Engineer: What are we starting from, and how does it sit?

The target is a MafI family immunity protein: MYISEVKAELLRLLADSPIASPDVIELVREFVHVGEEGLAFDTLCSSIHEDDLPISRSFYERLVAIAPEVGMEESLDGLEELVREH

The starting nanobody is: EVQLLESGGGLVQPGGSLRLSCAASGRTSSIRMMGWFRQAPGKGREFVATILWGLDRTYYGDSVKGRFTISRDNSKNTAYLQMNSLRAEDTAVYYCAAFRYYLPPGKYGGTSTYWGQGTQVTVSS

Co-folded model of the target and the binder:
């Protein structure tokens, strides 16, 4: 997977996410922009986990798919518990 | 709901050394960075050093580079600041901070920061 495709998917995940904090949104975008895709992914996942934000199964599966591409599988810890069927 | 307990401050002569400790408790799995800031009388809080938790990355303020070293002990959720070649201008209250997000060097002190109560370091002949 090309790095440009990883960056684009991270930004799509951010846009599709339940994250509403402008500060977190800006931080994720800054990390993608400066080539810190792993930190961007961890910031995205951490915000969802810390605020107990519900996510769909399909959104979670997208997180699982990209985690190895950025080397941050541990960022997924605790997120499956937030999956809701609505 | 992270609590930080600082220790190691005190009085020391110029040229001396001190080691500060900051032990984290509570929901420590949320910590992504720990660091130290300081505040001298009549001044704002100044960045000293940070360490990215779980990564081997450290950052230092220009005034302390080469003299101070930040490190961590994973088994104890504890950060250390080794302060060598201390000078009168290092006199300050030193505050430990913990951050629940990784932050770039220009954004230290943002949202989701936890602070210790501070420990006094006095460098005086």

Analyst: Every structure and binding outcome here is predicted rather than measured. Numbering runs sequentially along each chain, not by an antibody scheme. The nanobody sits on a largely helical, acidic surface. In its CDR3 loop, Tyr101, Tyr102, Leu103 and Pro104 cover a patch that includes the target's Val24, Leu27, Phe31 and Leu39. Around them, the binder's Arg32, Arg57, Arg100 and Lys107 form salt bridges with the target's Asp42, Glu36, Glu50 and Glu30, respectively.

Engineer: Take that as the reference, meaning the best design so far. What does G109L do? Gly109, in CDR3, has no steady target contact.

Analyst: Predicted binding is about the same, so the reference stays. Leu109 reaches the target's Asp23, but a hydrocarbon side chain probably gains little beside a carboxylate.

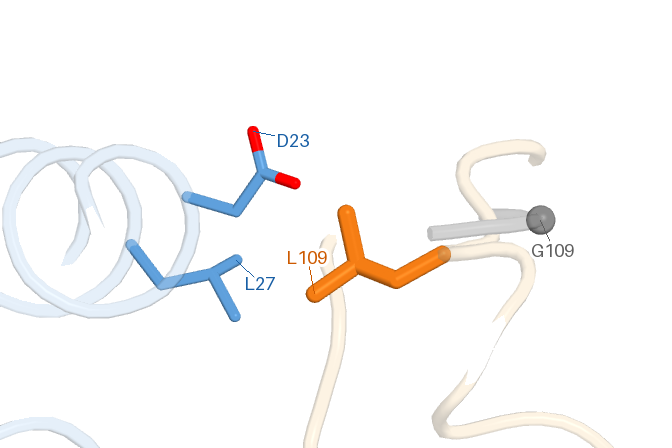
G109L near target Asp23 and Leu27, with the old binder laid onto the new pose; the old side chain is gray, the new one orange and target residues blue. The close-ups each come from a single predicted structure, whose polar contacts are dashed; the text follows the consensus of the predictions, so the two can differ.

Engineer: And K107M+Y108G in CDR3? Lys107 pairs with the target's Glu30, while Tyr108 makes no lasting contact.

Analyst: That mutant comes out behind in the prediction, with no reliable placement on the target. Methionine cannot keep the salt bridge, and glycine may loosen the loop. Either could be responsible.

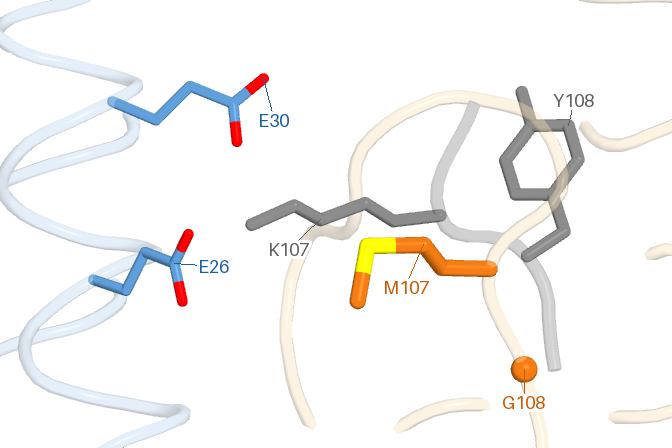
K107M+Y108G, with target Glu26 and Glu30.

Engineer: R57L is in CDR2, where Arg57 bridges to Glu36 in a target loop.

Analyst: Predicted affinity is far lower, and the binding mode becomes uncertain. Leucine is shorter and uncharged, so the likely cause is the loss of that charge pair.

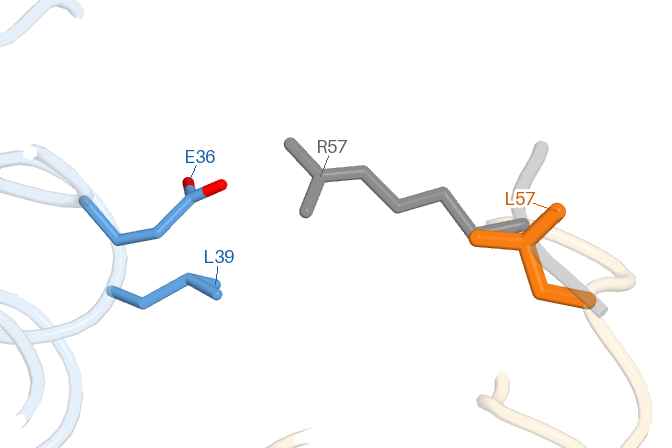
R57L, with target Glu36 and Leu39.

Engineer: What about Y101S? Tyr101 lies against the target's Val24, Thr43, Ser46 and Ser47.

Analyst: It is predicted to be severely damaging, and no dependable pose emerges. Serine keeps a hydroxyl but presumably cannot fill the space the ring covers.

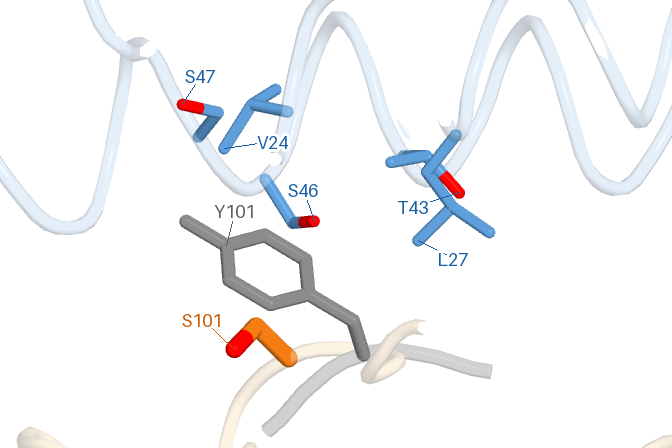
Y101S, with target Val24, Leu27, Thr43, Ser46 and Ser47.

Engineer: Consider K107R+G109L, replacing the lysine that pairs with Glu30 and the glycine without a steady contact.

Analyst: Predicted binding is stronger, and this becomes the reference. Arg107 keeps the Glu30 bridge, and Leu109 rests on Asp23. G109L alone changes little, which points to the arginine, perhaps because its broad guanidinium group engages a carboxylate better. Whether it needs the leucine alongside is unknown.

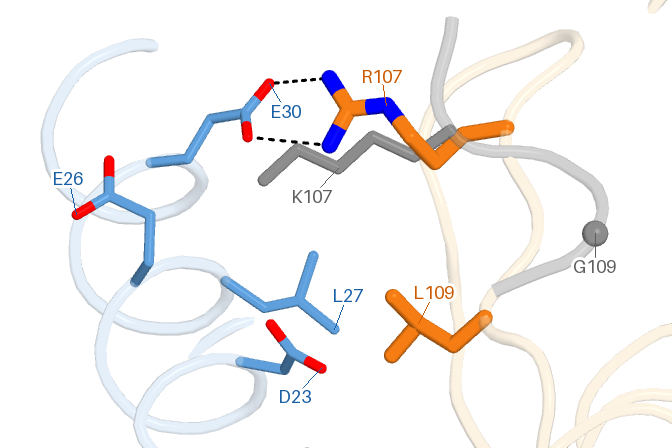
K107R+G109L, with target Asp23, Glu26, Leu27 and Glu30.

Engineer: How does L55G fare? Leu55, in CDR2, only grazes the target's Leu39.

Analyst: It is expected to be a much weaker binder, with no settled pose. So light a contact hardly explains that. Leucine may support the shape of CDR2, which flexible glycine would relax.

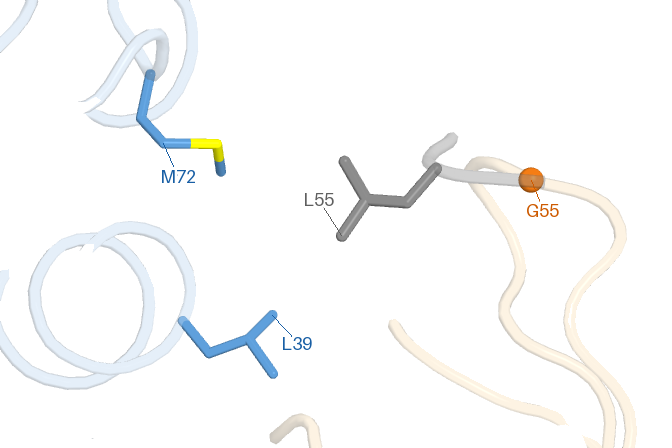
L55G, with target Leu39 and Met72.

Engineer: F99D changes a CDR3 residue that has no steady contact with the target.

Analyst: It comes out ahead in the prediction and joins the reference. Asp99 makes no steady contact either. Elsewhere, the binder's Tyr101 gains contact with Leu27, and Arg100 loses its bridge to Glu50. The loop may settle differently, but the contacts give no clear explanation.

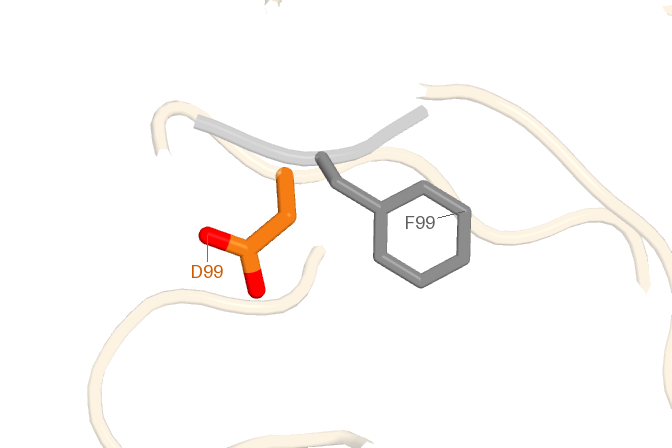
F99D, with no target residue close enough to be drawn.

Engineer: Now Y102F+P104I. In this reference, Tyr102 touches the target's Leu39 and Asp42, and Pro104 touches Leu27 and Phe31.

Analyst: Predicted binding is much weaker, and the mutant finds no convincing pose. It loses both tyrosine's hydroxyl and proline's backbone constraint, and their effects cannot be separated.

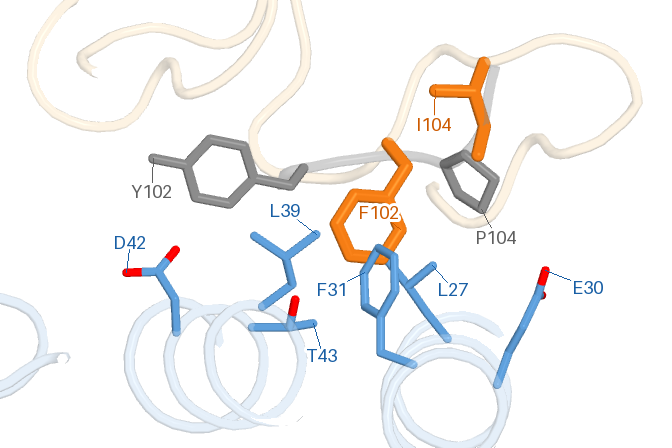
Y102F+P104I laid onto the earlier design's pose, with target Leu27, Glu30, Phe31, Leu39, Asp42 and Thr43.

Engineer: And Y102E, replacing that same tyrosine against Leu39 and Asp42?

Analyst: It falls far behind in the prediction, without a trustworthy placement. Glutamate removes the ring and would put negative charge near the target's Asp42, both probably unfavorable.

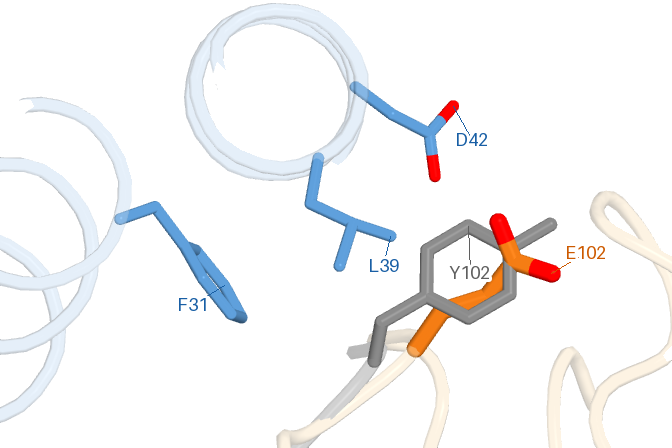
Y102E, with target Phe31, Leu39 and Asp42.

Engineer: What happens with L103M? Leu103 rests on the target's Leu27.

Analyst: The mutation is predicted to be advantageous and is carried forward. Met103 keeps the Leu27 contact, while the binder's Tyr102 regains contact with Phe31 and Arg107 adds a bridge to Glu26. A flexible, unbranched side chain may let its neighbors sit more snugly.

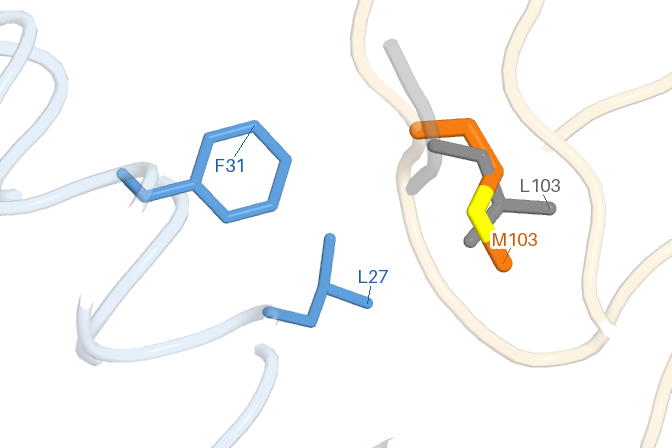
L103M, with target Leu27 and Phe31.

Engineer: Take Y101N+Y102F. Tyr101 now covers the target's Val24, Leu27, Thr43, Ser46 and Ser47, with a hydrogen bond to Ser47. Tyr102 covers Phe31, Leu39 and Asp42.

Analyst: Predicted affinity is much lower, and the pose is unresolved. Losing the ring at 101 would fit the serine result, but the missing hydroxyl at 102 could also contribute.

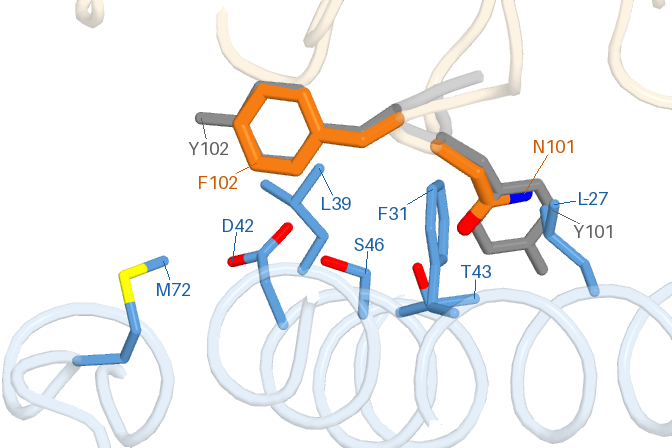
Y101N+Y102F laid onto the earlier design's pose, with target Leu27, Phe31, Leu39, Asp42, Thr43, Ser46 and Met72.

Engineer: What about Y102N alone, at that spot against Phe31, Leu39 and Asp42?

Analyst: The prediction puts it far behind. Yet Asn102 still touches Phe31 and Leu39 and hydrogen bonds to Asp42, and the binder's Leu55 settles against Leu39. A small amide probably cannot replace a ring's broad surface, even with the same neighbors.

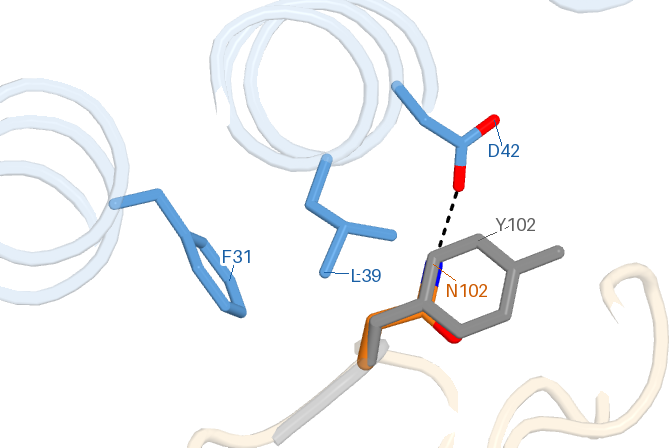
Y102N, with target Phe31, Leu39 and Asp42.

Engineer: Y101H+R107K changes the tyrosine spanning Val24 to Ser47 and the arginine bridging the target's Glu26 and Glu30.

Analyst: This is expected to be a far weaker binder. His101 touches only Ser46, with a hydrogen bond, and Lys107 pairs with Asp51 instead. The binder's Arg32 loses its Ser46 hydrogen bond, and Arg100 loses the bridge it has to Asp51 in the reference. That suggests a shifted interface, attributable to neither mutation alone.

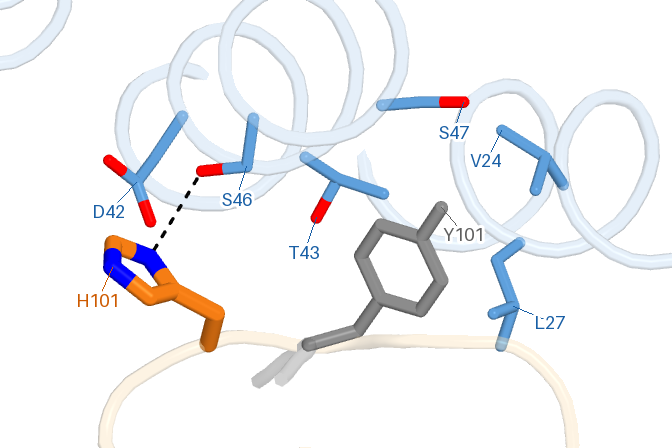
Y101H, with target Val24, Leu27, Asp42, Thr43, Ser46 and Ser47.

Engineer: And R32G+Y102F? Arg32, in CDR1, lies against the target's Asp42, bridges to it and hydrogen bonds to Ser46. Tyr102 meets Phe31, Leu39 and Asp42.

Analyst: The pair is predicted to be very damaging, leaving no reliable pose. Glycine gives up the arginine's polar contacts, a plausible cost. However, Y102F never appears alone, so its share is unknown.

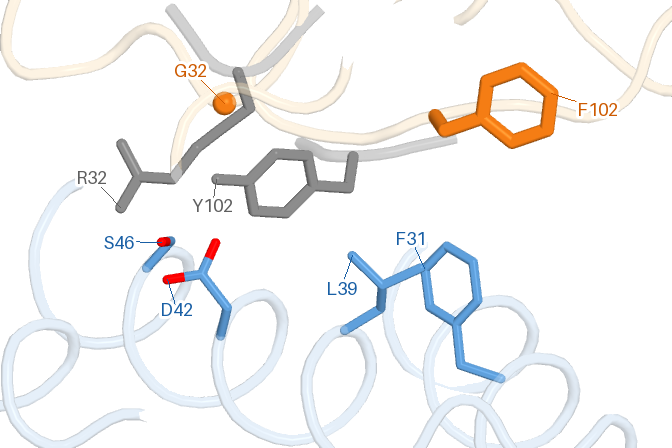
R32G+Y102F, with target Phe31, Leu39, Asp42 and Ser46.

Engineer: R32K+P104L changes that arginine at Asp42 and Ser46, plus the proline on Leu27 and Phe31.

Analyst: Predicted binding is far weaker. Lys32 keeps the salt bridge and hydrogen bond, while Leu104 touches Glu30 and Phe31 but not Leu27. The binder's Tyr101 also leaves Leu27, and Arg100 trades its Asp51 bridge and Glu50 packing for a Glu50 bridge. CDR3 may be displaced, though either mutation could contribute.

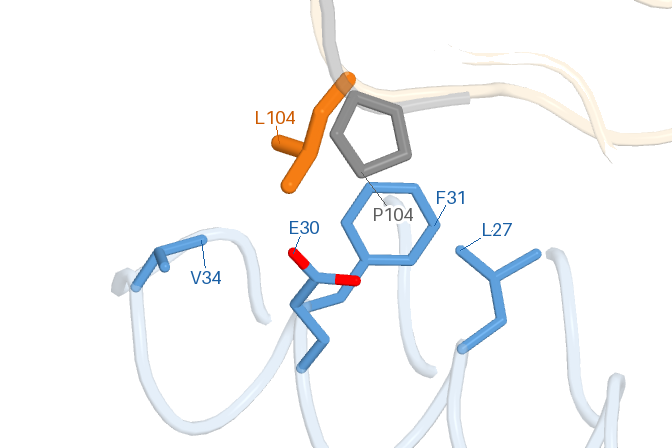
P104L, with target Leu27, Glu30, Phe31 and Val34.

Engineer: How about M103V, where Met103 sits on the target's Leu27?

Analyst: It comes out far behind in the prediction. Val103 misses Leu27 and only brushes Phe31. The binder's Tyr101 loses Leu27 and its Ser47 hydrogen bond, and Arg107 loses Glu26, although Arg100 gains a Glu50 bridge. Valine, branched near the backbone, probably lacks the reach of leucine or methionine.

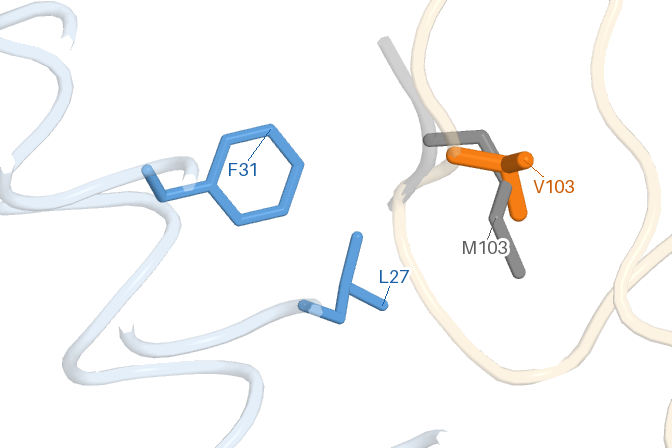
M103V, with target Leu27 and Phe31.

Engineer: And P104Y, replacing the proline against Leu27 and Phe31?

Analyst: Predicted affinity is much lower. Tyr104 touches Glu30, Phe31 and Val34 but not Leu27. The binder's Tyr101 again loses Leu27 and its Ser47 hydrogen bond, and Arg100 loses Asp51. Compact, rigid proline probably holds the loop in a shape that larger residues disturb.

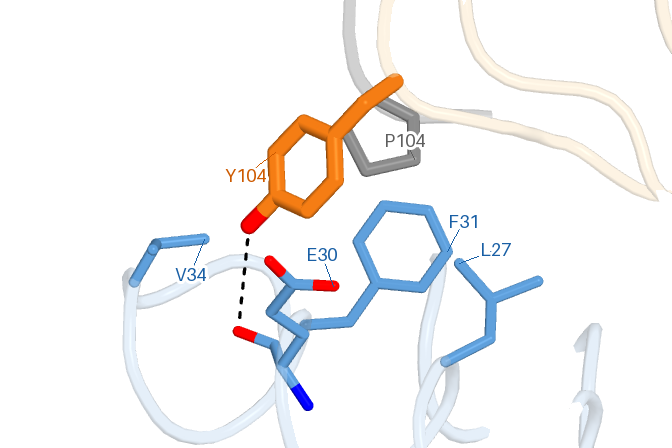
P104Y, with target Leu27, Glu30, Phe31 and Val34.

Engineer: Which design is best overall?

Analyst: The one carrying F99D+L103M+K107R+G109L. It is expected to be a far stronger binder than the start, and its interface is confidently predicted.

Its sequence is: EVQLLESGGGLVQPGGSLRLSCAASGRTSSIRMMGWFRQAPGKGREFVATILWGLDRTYYGDSVKGRFTISRDNSKNTAYLQMNSLRAEDTAVYYCAADRYYMPPGRYLGTSTYWGQGTQVTVSS

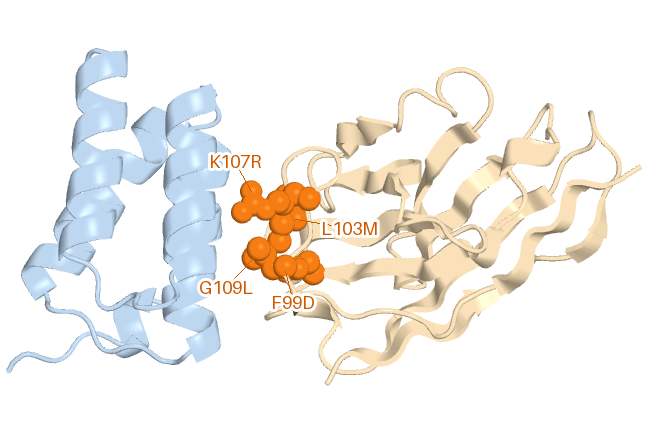
The whole final complex, with the target pale blue, the binder pale orange and side chains that differ from the start as orange spheres.

Engineer: So what does this target want from a binder?

Analyst: The predictions favor a close-fitting CDR3 core: tyrosines at binder positions 101 and 102, flexible methionine at 103 and proline at 104, together covering the target's Val24, Leu27, Phe31 and Leu39. Around it, they favor positive charge, with binder Arg32 at Asp42, Arg57 at Glu36 and Arg107 at Glu26 and Glu30. In the final model, binder Arg27 and Arg100 also pair with Glu50 and Asp51, respectively, though neither is tested by mutation.

Leu55 and Asp99 are favored despite little or no direct contact, while Leu109 does little alone. The predictions argue against small polar or acidic replacements for the tyrosines, a short branched residue at 103, bulk at 104 and removing the charges that face the target's acidic side chains.